# Designing a minibinder for a fungal glutathione peroxidase

The target, a glutathione peroxidase from Agaricomycetes: MAVKDTVETAIAGNTITIFSKTYCPYCRRAKALLKEEFPEAKTEILELDDMDEGSAIQDYLWEKTKQRSVPNIFINQKHVGGCDAVVALNSQGKLAELVASA

The starting binder, 72 residues long: SHWTAAQVIEVLNDSVTHLSRPVVPPDILAAHVKLFEEAERDARVAPMSEKDRAEIERLLRQVRAMLERHMQ

Here is the predicted structure of the unmutated complex.
Amino acid sequence: MAVKDTVETAIAGNTITIFSKTYCPYCRRAKALLKEEFPEAKTEILELDDMDEGSAIQDYLWEKTKQRSVPNIFINQKHVGGCDAVVALNSQGKLAELVASA
Amino acid sequence: SHWTAAQVIEVLNDSVTHLSRPVVPPDILAAHVKLFEEAERDARVAPMSEKDRAEIERLLRQVRAMLERHMQ
């Protein structure tokens, strides 16, 4: 499956899509927050360090969003950003609005 | 841990990026201490080229210094 198809299928098919790396502390923080706050939201996590095409996926995400870094997070097909963005939106109550907007 | 040389380099470069921030949350800092210890351990046993070994030794020195700065 082409990189574009992999990325777009994950984003379209899930309430929460997290592009992540297994070792990354900010990825672990974001995953923990989203799991705690939205345990029933359909979530797909792509661990890019475990995927042969992981680097190519990051290049595609850069072209799509202008963010190459992980965590790279989408909620209901909207690009939220990284760990700092998720934490800030959650503190404002706006993350719940995004998850519910489906 | 069973990181290859390439994985060790990637992890240490990630640490450089995150530890370059002026303020690092304590839990993130603690996680990078653990990543550093794992990288140091795996670097002793992983097969690697002399080029990769030199790069890893440089990154280990850099990350150690950054961790020490944040822990002051």
């Amino acid at each position: 499956m082409a990189v574009k198809d992999t990325v777009e299928t994950a984003i379209a098919g899930n309430t929460i899509t997290i592009f992540s790396k297994t070792y990354c502390p900010y990825c672990r923080r974001a995953k923990a927050l989203l799991k705690e706050e939205f345990p029933e939201a359909k979530t797909e996590i792509l661990e890019l360090d475990d995927m042969d095409e992981g680097s190519a996926i990051q290049d595609y995400l850069w072209e799509k969003t202008k963010q190459r870094s992980v965590p790279n997070i989408f909620i209901n097909q909207k690009h939220v950003g990284g760990c700092d963005a998720v934490v800030a939106l959650n503190s404002q109550g706006k993350l719940a609005e995004l998850v519910a907007s489906a | 841990s069973h990181w290859t040389a390439a994985q060790v380099i990637e992890v240490l470069n990630d640490s450089v990026t995150h530890l370059s921030r002026p303020v690092v949350p304590p839990d993130i800092l603690a996680a990078h201490v653990k990543l550093f210890e794992e990288a140091e351990r795996d670097a002793r046993v992983a097969p690697m080229s002399e080029k990769d070994r030199a790069e890893i030794e440089r990154l280990l020195r850099q990350v150690r210094a950054m961790l020490e700065r944040h822990m002051q």

The site centres on the target's Lys21, Tyr23 and Cys24, in a loop, and its Pro25, Tyr26, Arg29 and Asp84, in helices. Binder helix 1 lies against target Tyr23 and Tyr26, and its Glu10 forms a salt bridge with target Lys21. In the binder loop that follows, Arg21 pairs with target Asp84. Binder helix 2 covers target Pro25, and its Asp27 pairs with target Arg29.

All structures and outcomes here come from computation, and none from measurement. Each trial makes one substitution in the best design so far and is compared with that design.

## Helix 1, helix 3 and the binder loop

Trial 1 puts alanine in place of Val11, in binder helix 1, and is predicted to bind worse. Valine rests against target Tyr23, whereas the alanine variant cannot be placed reliably on the target. A lone methyl group probably covers too little of the aromatic ring. Val11 stays.

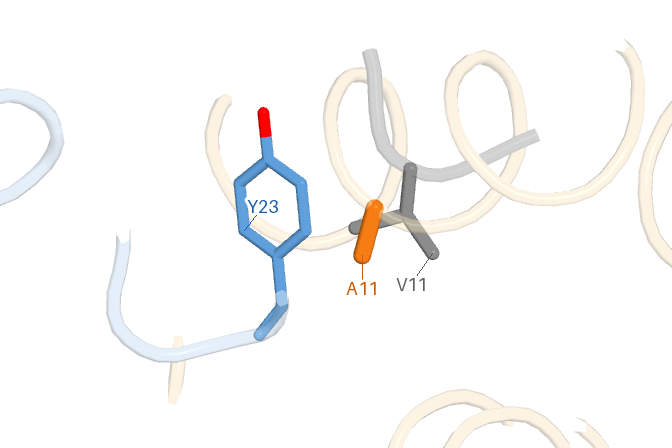
Alanine in place of binder Val11 near target Tyr23, with the old side chain gray, the new one orange and target residues blue. Throughout, dashed lines are the polar contacts of just the one model drawn; the description keeps to bonds found in a majority of the models.

In trial 2, lysine in place of Ala65 leaves predicted binding about the same. Neither side chain makes a lasting contact with the target from this position in binder helix 3, so the added charge has no evident partner there. Ala65 is kept.

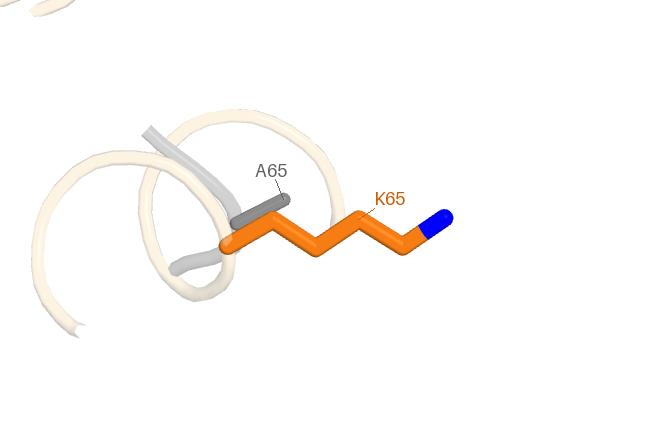
Lysine in place of binder Ala65, with no target residue near enough to draw.

Trial 3, with lysine in place of the binder's Pro25, is predicted to destabilize the complex greatly. This loop proline lies against target Arg29, and with lysine the binding arrangement becomes uncertain. Lysine may be repelled by the arginine, and it also removes a ring that restricts the loop's backbone. The proline remains.

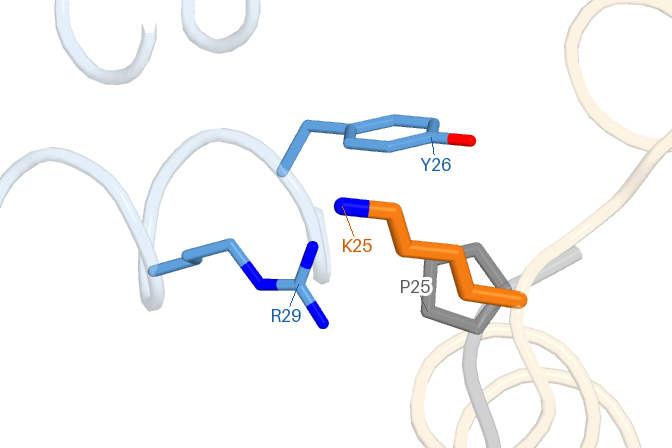
Lysine in place of binder Pro25, with target Tyr26 and Arg29.

With methionine in place of His18 in helix 1, trial 4 is predicted to bind far better. Histidine touches target Tyr26, while the flexible, nonpolar methionine reaches both Tyr26 and Cys24. Elsewhere, binder Asp14 gains a salt bridge to target Lys21 and a hydrogen bond to Tyr23. Binder Leu35 also meets Tyr23, although Glu10 loses touch with that ring. The benefit may therefore come from a resettling of the wider interface. Met18 is carried forward.

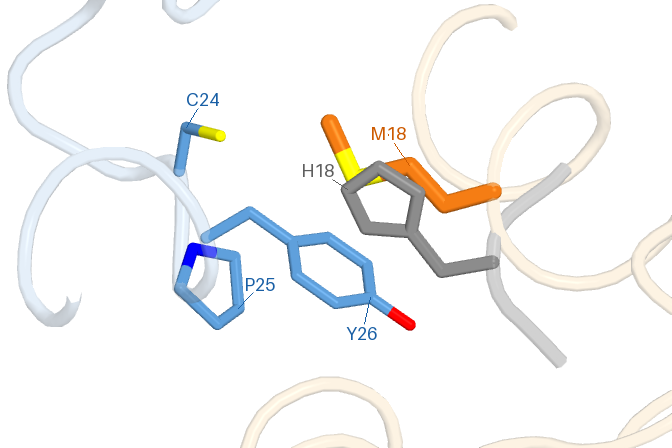
Methionine in place of binder His18, with target Cys24, Pro25 and Tyr26.

## Helix 2 over the target's Pro25

Trial 5 places lysine at the position of binder His32 and is predicted to bind much worse. The histidine sits against target Pro25, and the lysine variant has no dependable placement. A flat ring plausibly suits the proline's nonpolar surface more than a long, charged chain does. His32 is retained.

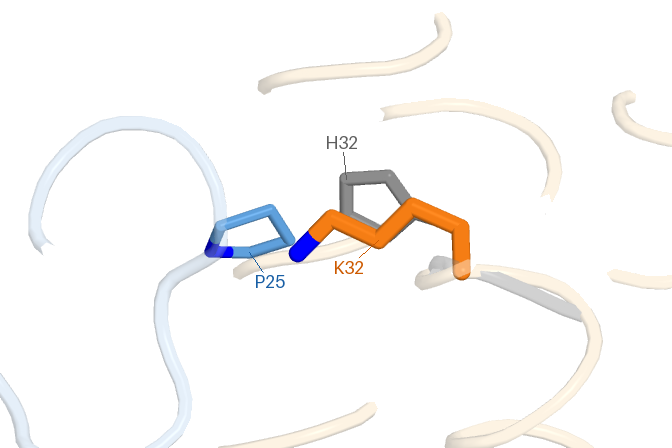
Lysine in place of binder His32, overlaid on the earlier design's pose, with target Pro25.

Proline in place of Ile28, in trial 6, is predicted to destabilize the complex severely. The binder's isoleucine nestles among target Pro25, Tyr26 and Arg29, but with proline it is unclear how the chains meet. Proline has less reach and lacks a backbone amide hydrogen, so it may both uncover this patch and disturb helix 2. It is not adopted.

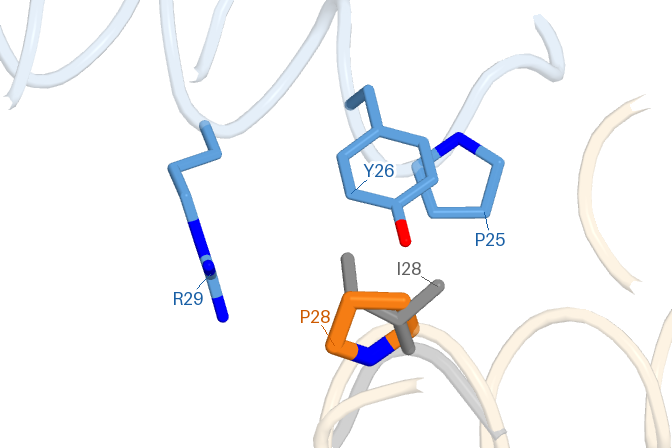
Proline in place of binder Ile28, overlaid on the earlier design's pose, with target Pro25, Tyr26 and Arg29.

Trial 7 has valine in place of Ile28 and is predicted to bind worse. Valine, one carbon smaller, still touches target Pro25 and Tyr26 but no longer reaches Arg29. The binder's Pro25 picks up target Tyr26, while Leu35 slips off the target's Pro25. Because valine keeps the branched, nonpolar character, the result suggests that size matters here. Isoleucine stays.

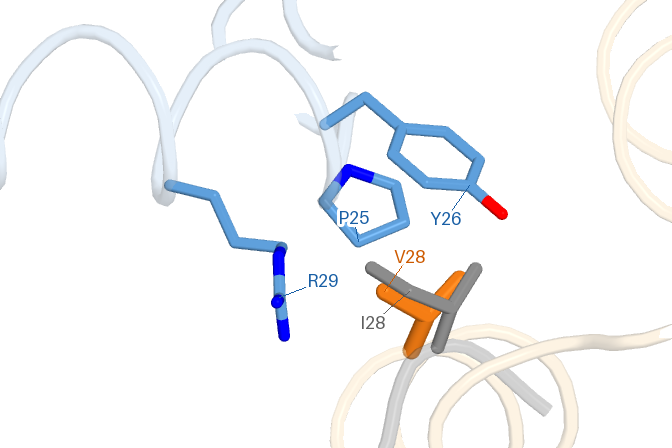
Valine in place of binder Ile28, with target Pro25, Tyr26 and Arg29.

In trial 8, aspartate in place of Ile28 is predicted to bind far worse. No reliable arrangement emerges, even though target Arg29 is a possible salt-bridge partner. Burying a carboxylate against target Pro25 and Tyr26 would cost it favorable contact with water. Together, the variants at this position point to a need for nonpolar bulk, and Ile28 is kept.

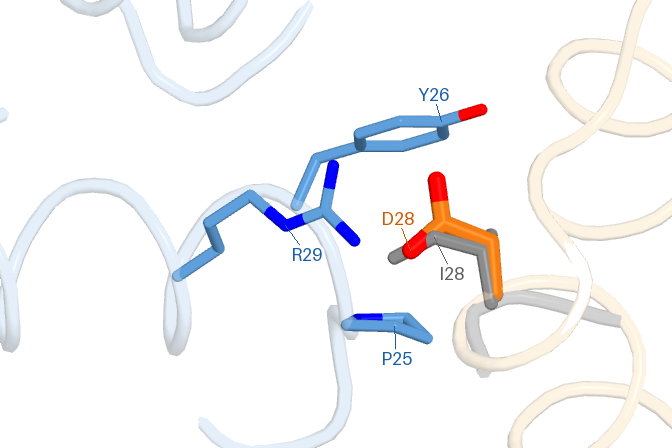
Aspartate in place of binder Ile28, overlaid on the earlier design's pose, with target Pro25, Tyr26 and Arg29.

## Along the target from Lys21 to Tyr26

Trial 9 introduces arginine in place of Trp3, near the binder's N-terminus, and is predicted to stabilize the complex. Tryptophan has no persistent contact with the target, and arginine only grazes Tyr23. Meanwhile binder Leu35 loses target Pro25. Arginine can interact favorably with aromatic rings, but so faint a contact does not explain the gain. Arg3 joins Met18 in the best design so far.

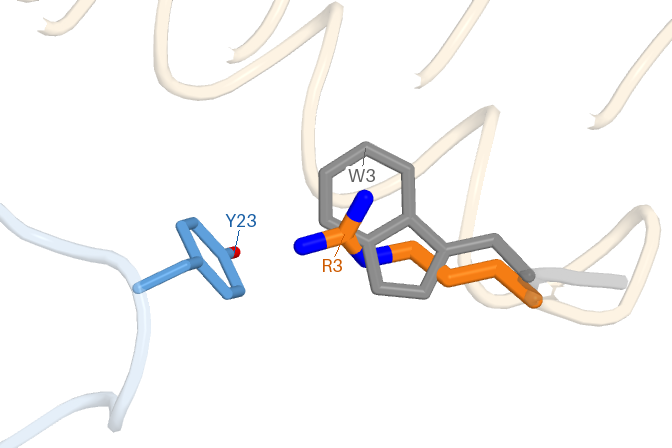
Arginine in place of binder Trp3, with target Tyr23.

With arginine in place of Glu10 in helix 1, trial 10 is predicted to bind much worse. The binder's glutamate lies alongside target Lys21 and forms a salt bridge with it. Arginine loses both interactions and merely brushes target Tyr23. Reversing the charge probably turns attraction into repulsion. Glu10 remains.

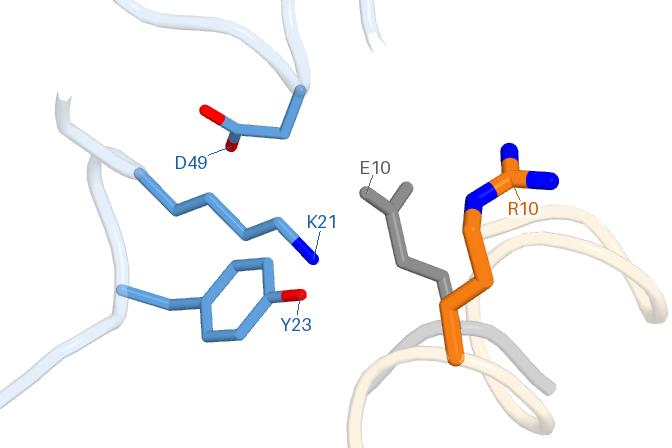
Arginine in place of binder Glu10, with target Lys21, Tyr23 and Asp49.

Trial 11, with proline in place of Leu35, is predicted to destabilize the complex greatly. Proline touches target Tyr23 just as leucine does, and binder Met18 gains contact with target Pro25, so the contacts alone do not account for the loss. Proline may distort helix 2 or cover the tyrosine less fully. The substitution is dropped.

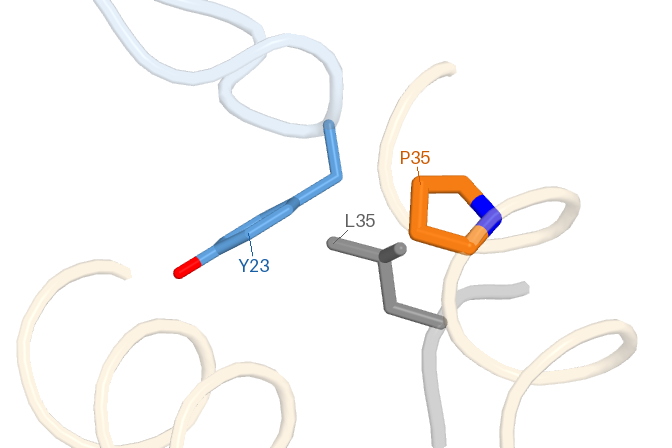
Proline in place of binder Leu35, with target Tyr23.

Glycine in place of Leu35 makes trial 12 far worse in predicted binding. Leucine leans on target Tyr23, while the glycine variant cannot be positioned with confidence. Glycine removes the side chain and also tends to loosen helices, and this trial cannot separate those effects. Leucine is retained.

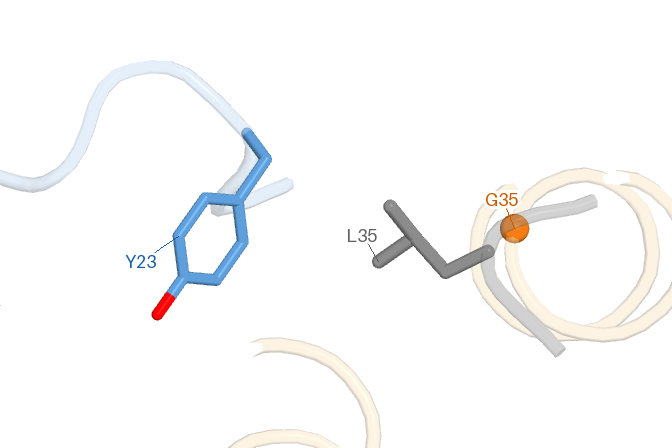
Glycine in place of binder Leu35, with target Tyr23.

Trial 13 uses alanine in place of Leu35 and is predicted to bind far worse. Leucine's contact with target Tyr23 again gives way to an uncertain arrangement. Alanine favors helices, so backbone disruption is unlikely to be the whole story at this position. The likelier common cause is the loss of a large nonpolar side chain. Leu35 stays.

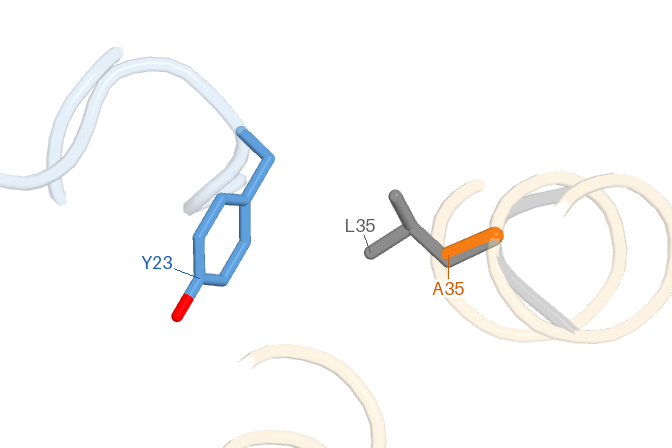
Alanine in place of binder Leu35, overlaid on the earlier design's pose, with target Tyr23.

In trial 14, lysine in place of Glu10 is predicted to destabilize the complex sharply. The salt bridge to target Lys21 disappears, leaving only glancing contacts with target Tyr23 and Ser55, although binder Leu35 regains target Pro25. The agreement between lysine and arginine supports the inference that positive charge is unwelcome opposite Lys21. Glutamate is kept.

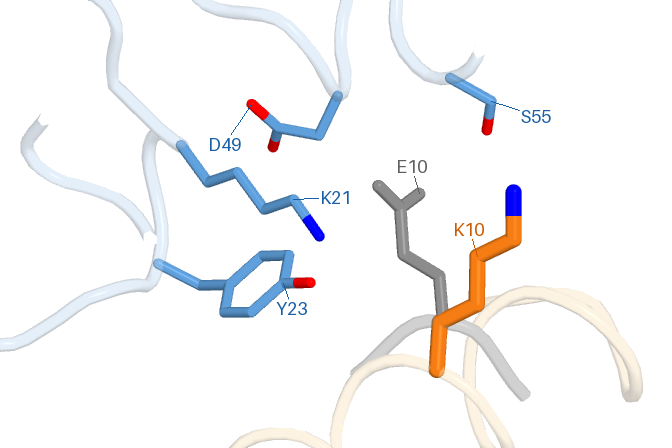
Lysine in place of binder Glu10, with target Lys21, Tyr23, Asp49 and Ser55.

Trial 15 puts proline in place of Arg3 and is predicted to bind worse. The arginine's light touch on target Tyr23 is lost, while binder Leu35 returns to target Pro25. Neither proline nor tryptophan holds a contact from this position, which fits some contribution from arginine, though the structural evidence is thin. Arg3 remains.

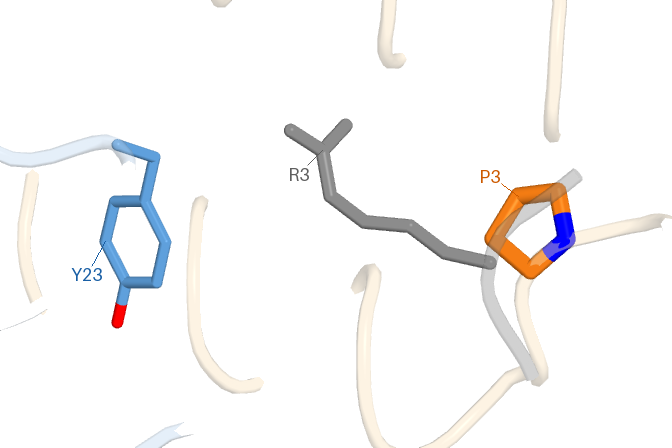
Proline in place of binder Arg3, with target Tyr23.

With aspartate in place of Met18, trial 16 is predicted to bind far better. Aspartate keeps the contact with target Tyr26 and gives up Cys24. Elsewhere, the binder's Pro25 regains target Arg29, and Leu35 regains the target's Pro25. Neither nonpolar character nor contact with Cys24 therefore seems essential at position 18. The shorter side chain may let the loop and helix 2 settle more closely, but the contacts do not establish why aspartate is preferred. Asp18 is carried forward.

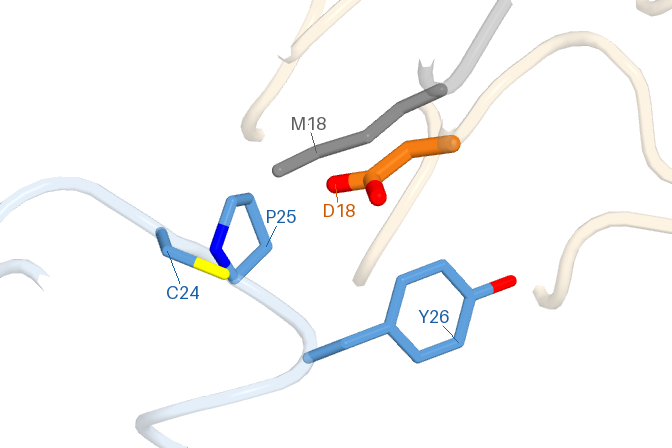
Aspartate in place of binder Met18, with target Cys24, Pro25 and Tyr26.

## The complete interface

The best design overall comes from trial 16: SHRTAAQVIEVLNDSVTDLSRPVVPPDILAAHVKLFEEAERDARVAPMSEKDRAEIERLLRQVRAMLERHMQ

It has arginine in place of Trp3 and aspartate in place of His18. It is predicted to bind far better than the starting design, and its interface is modelled with confidence.

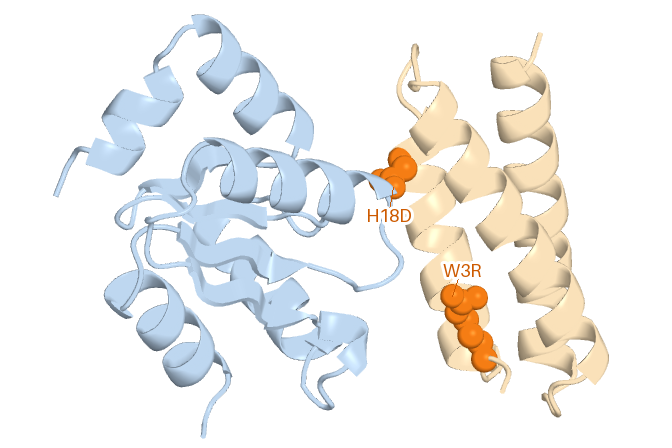
The whole final complex, with the target pale blue, the binder pale orange and the side chains that differ from the start as orange spheres.

For this target, the predictions favor nonpolar cover over the target's Tyr23, Pro25 and Tyr26. The binder supplies it with Val11 against Tyr23, Ile28 across Pro25, Tyr26 and Arg29, and Leu35 between Tyr23 and Pro25. They also favor keeping the rings of binder His32, against target Pro25, and binder Pro25, against target Arg29.

Complementary charges surround this patch. Binder Glu10 and Asp14 pair with target Lys21, binder Asp27 with target Arg29, and binder Arg21 with target Asp84, although of these only Glu10 is tested by substitution. Aspartate at binder position 18 and arginine at position 3 are the preferred residues among those tried, for reasons that remain uncertain.

The changes to avoid, according to the predictions, are smaller side chains at binder positions 11, 28 and 35, proline at 3, 28 or 35, aspartate at 28, and positive charge at 10, 25 or 32.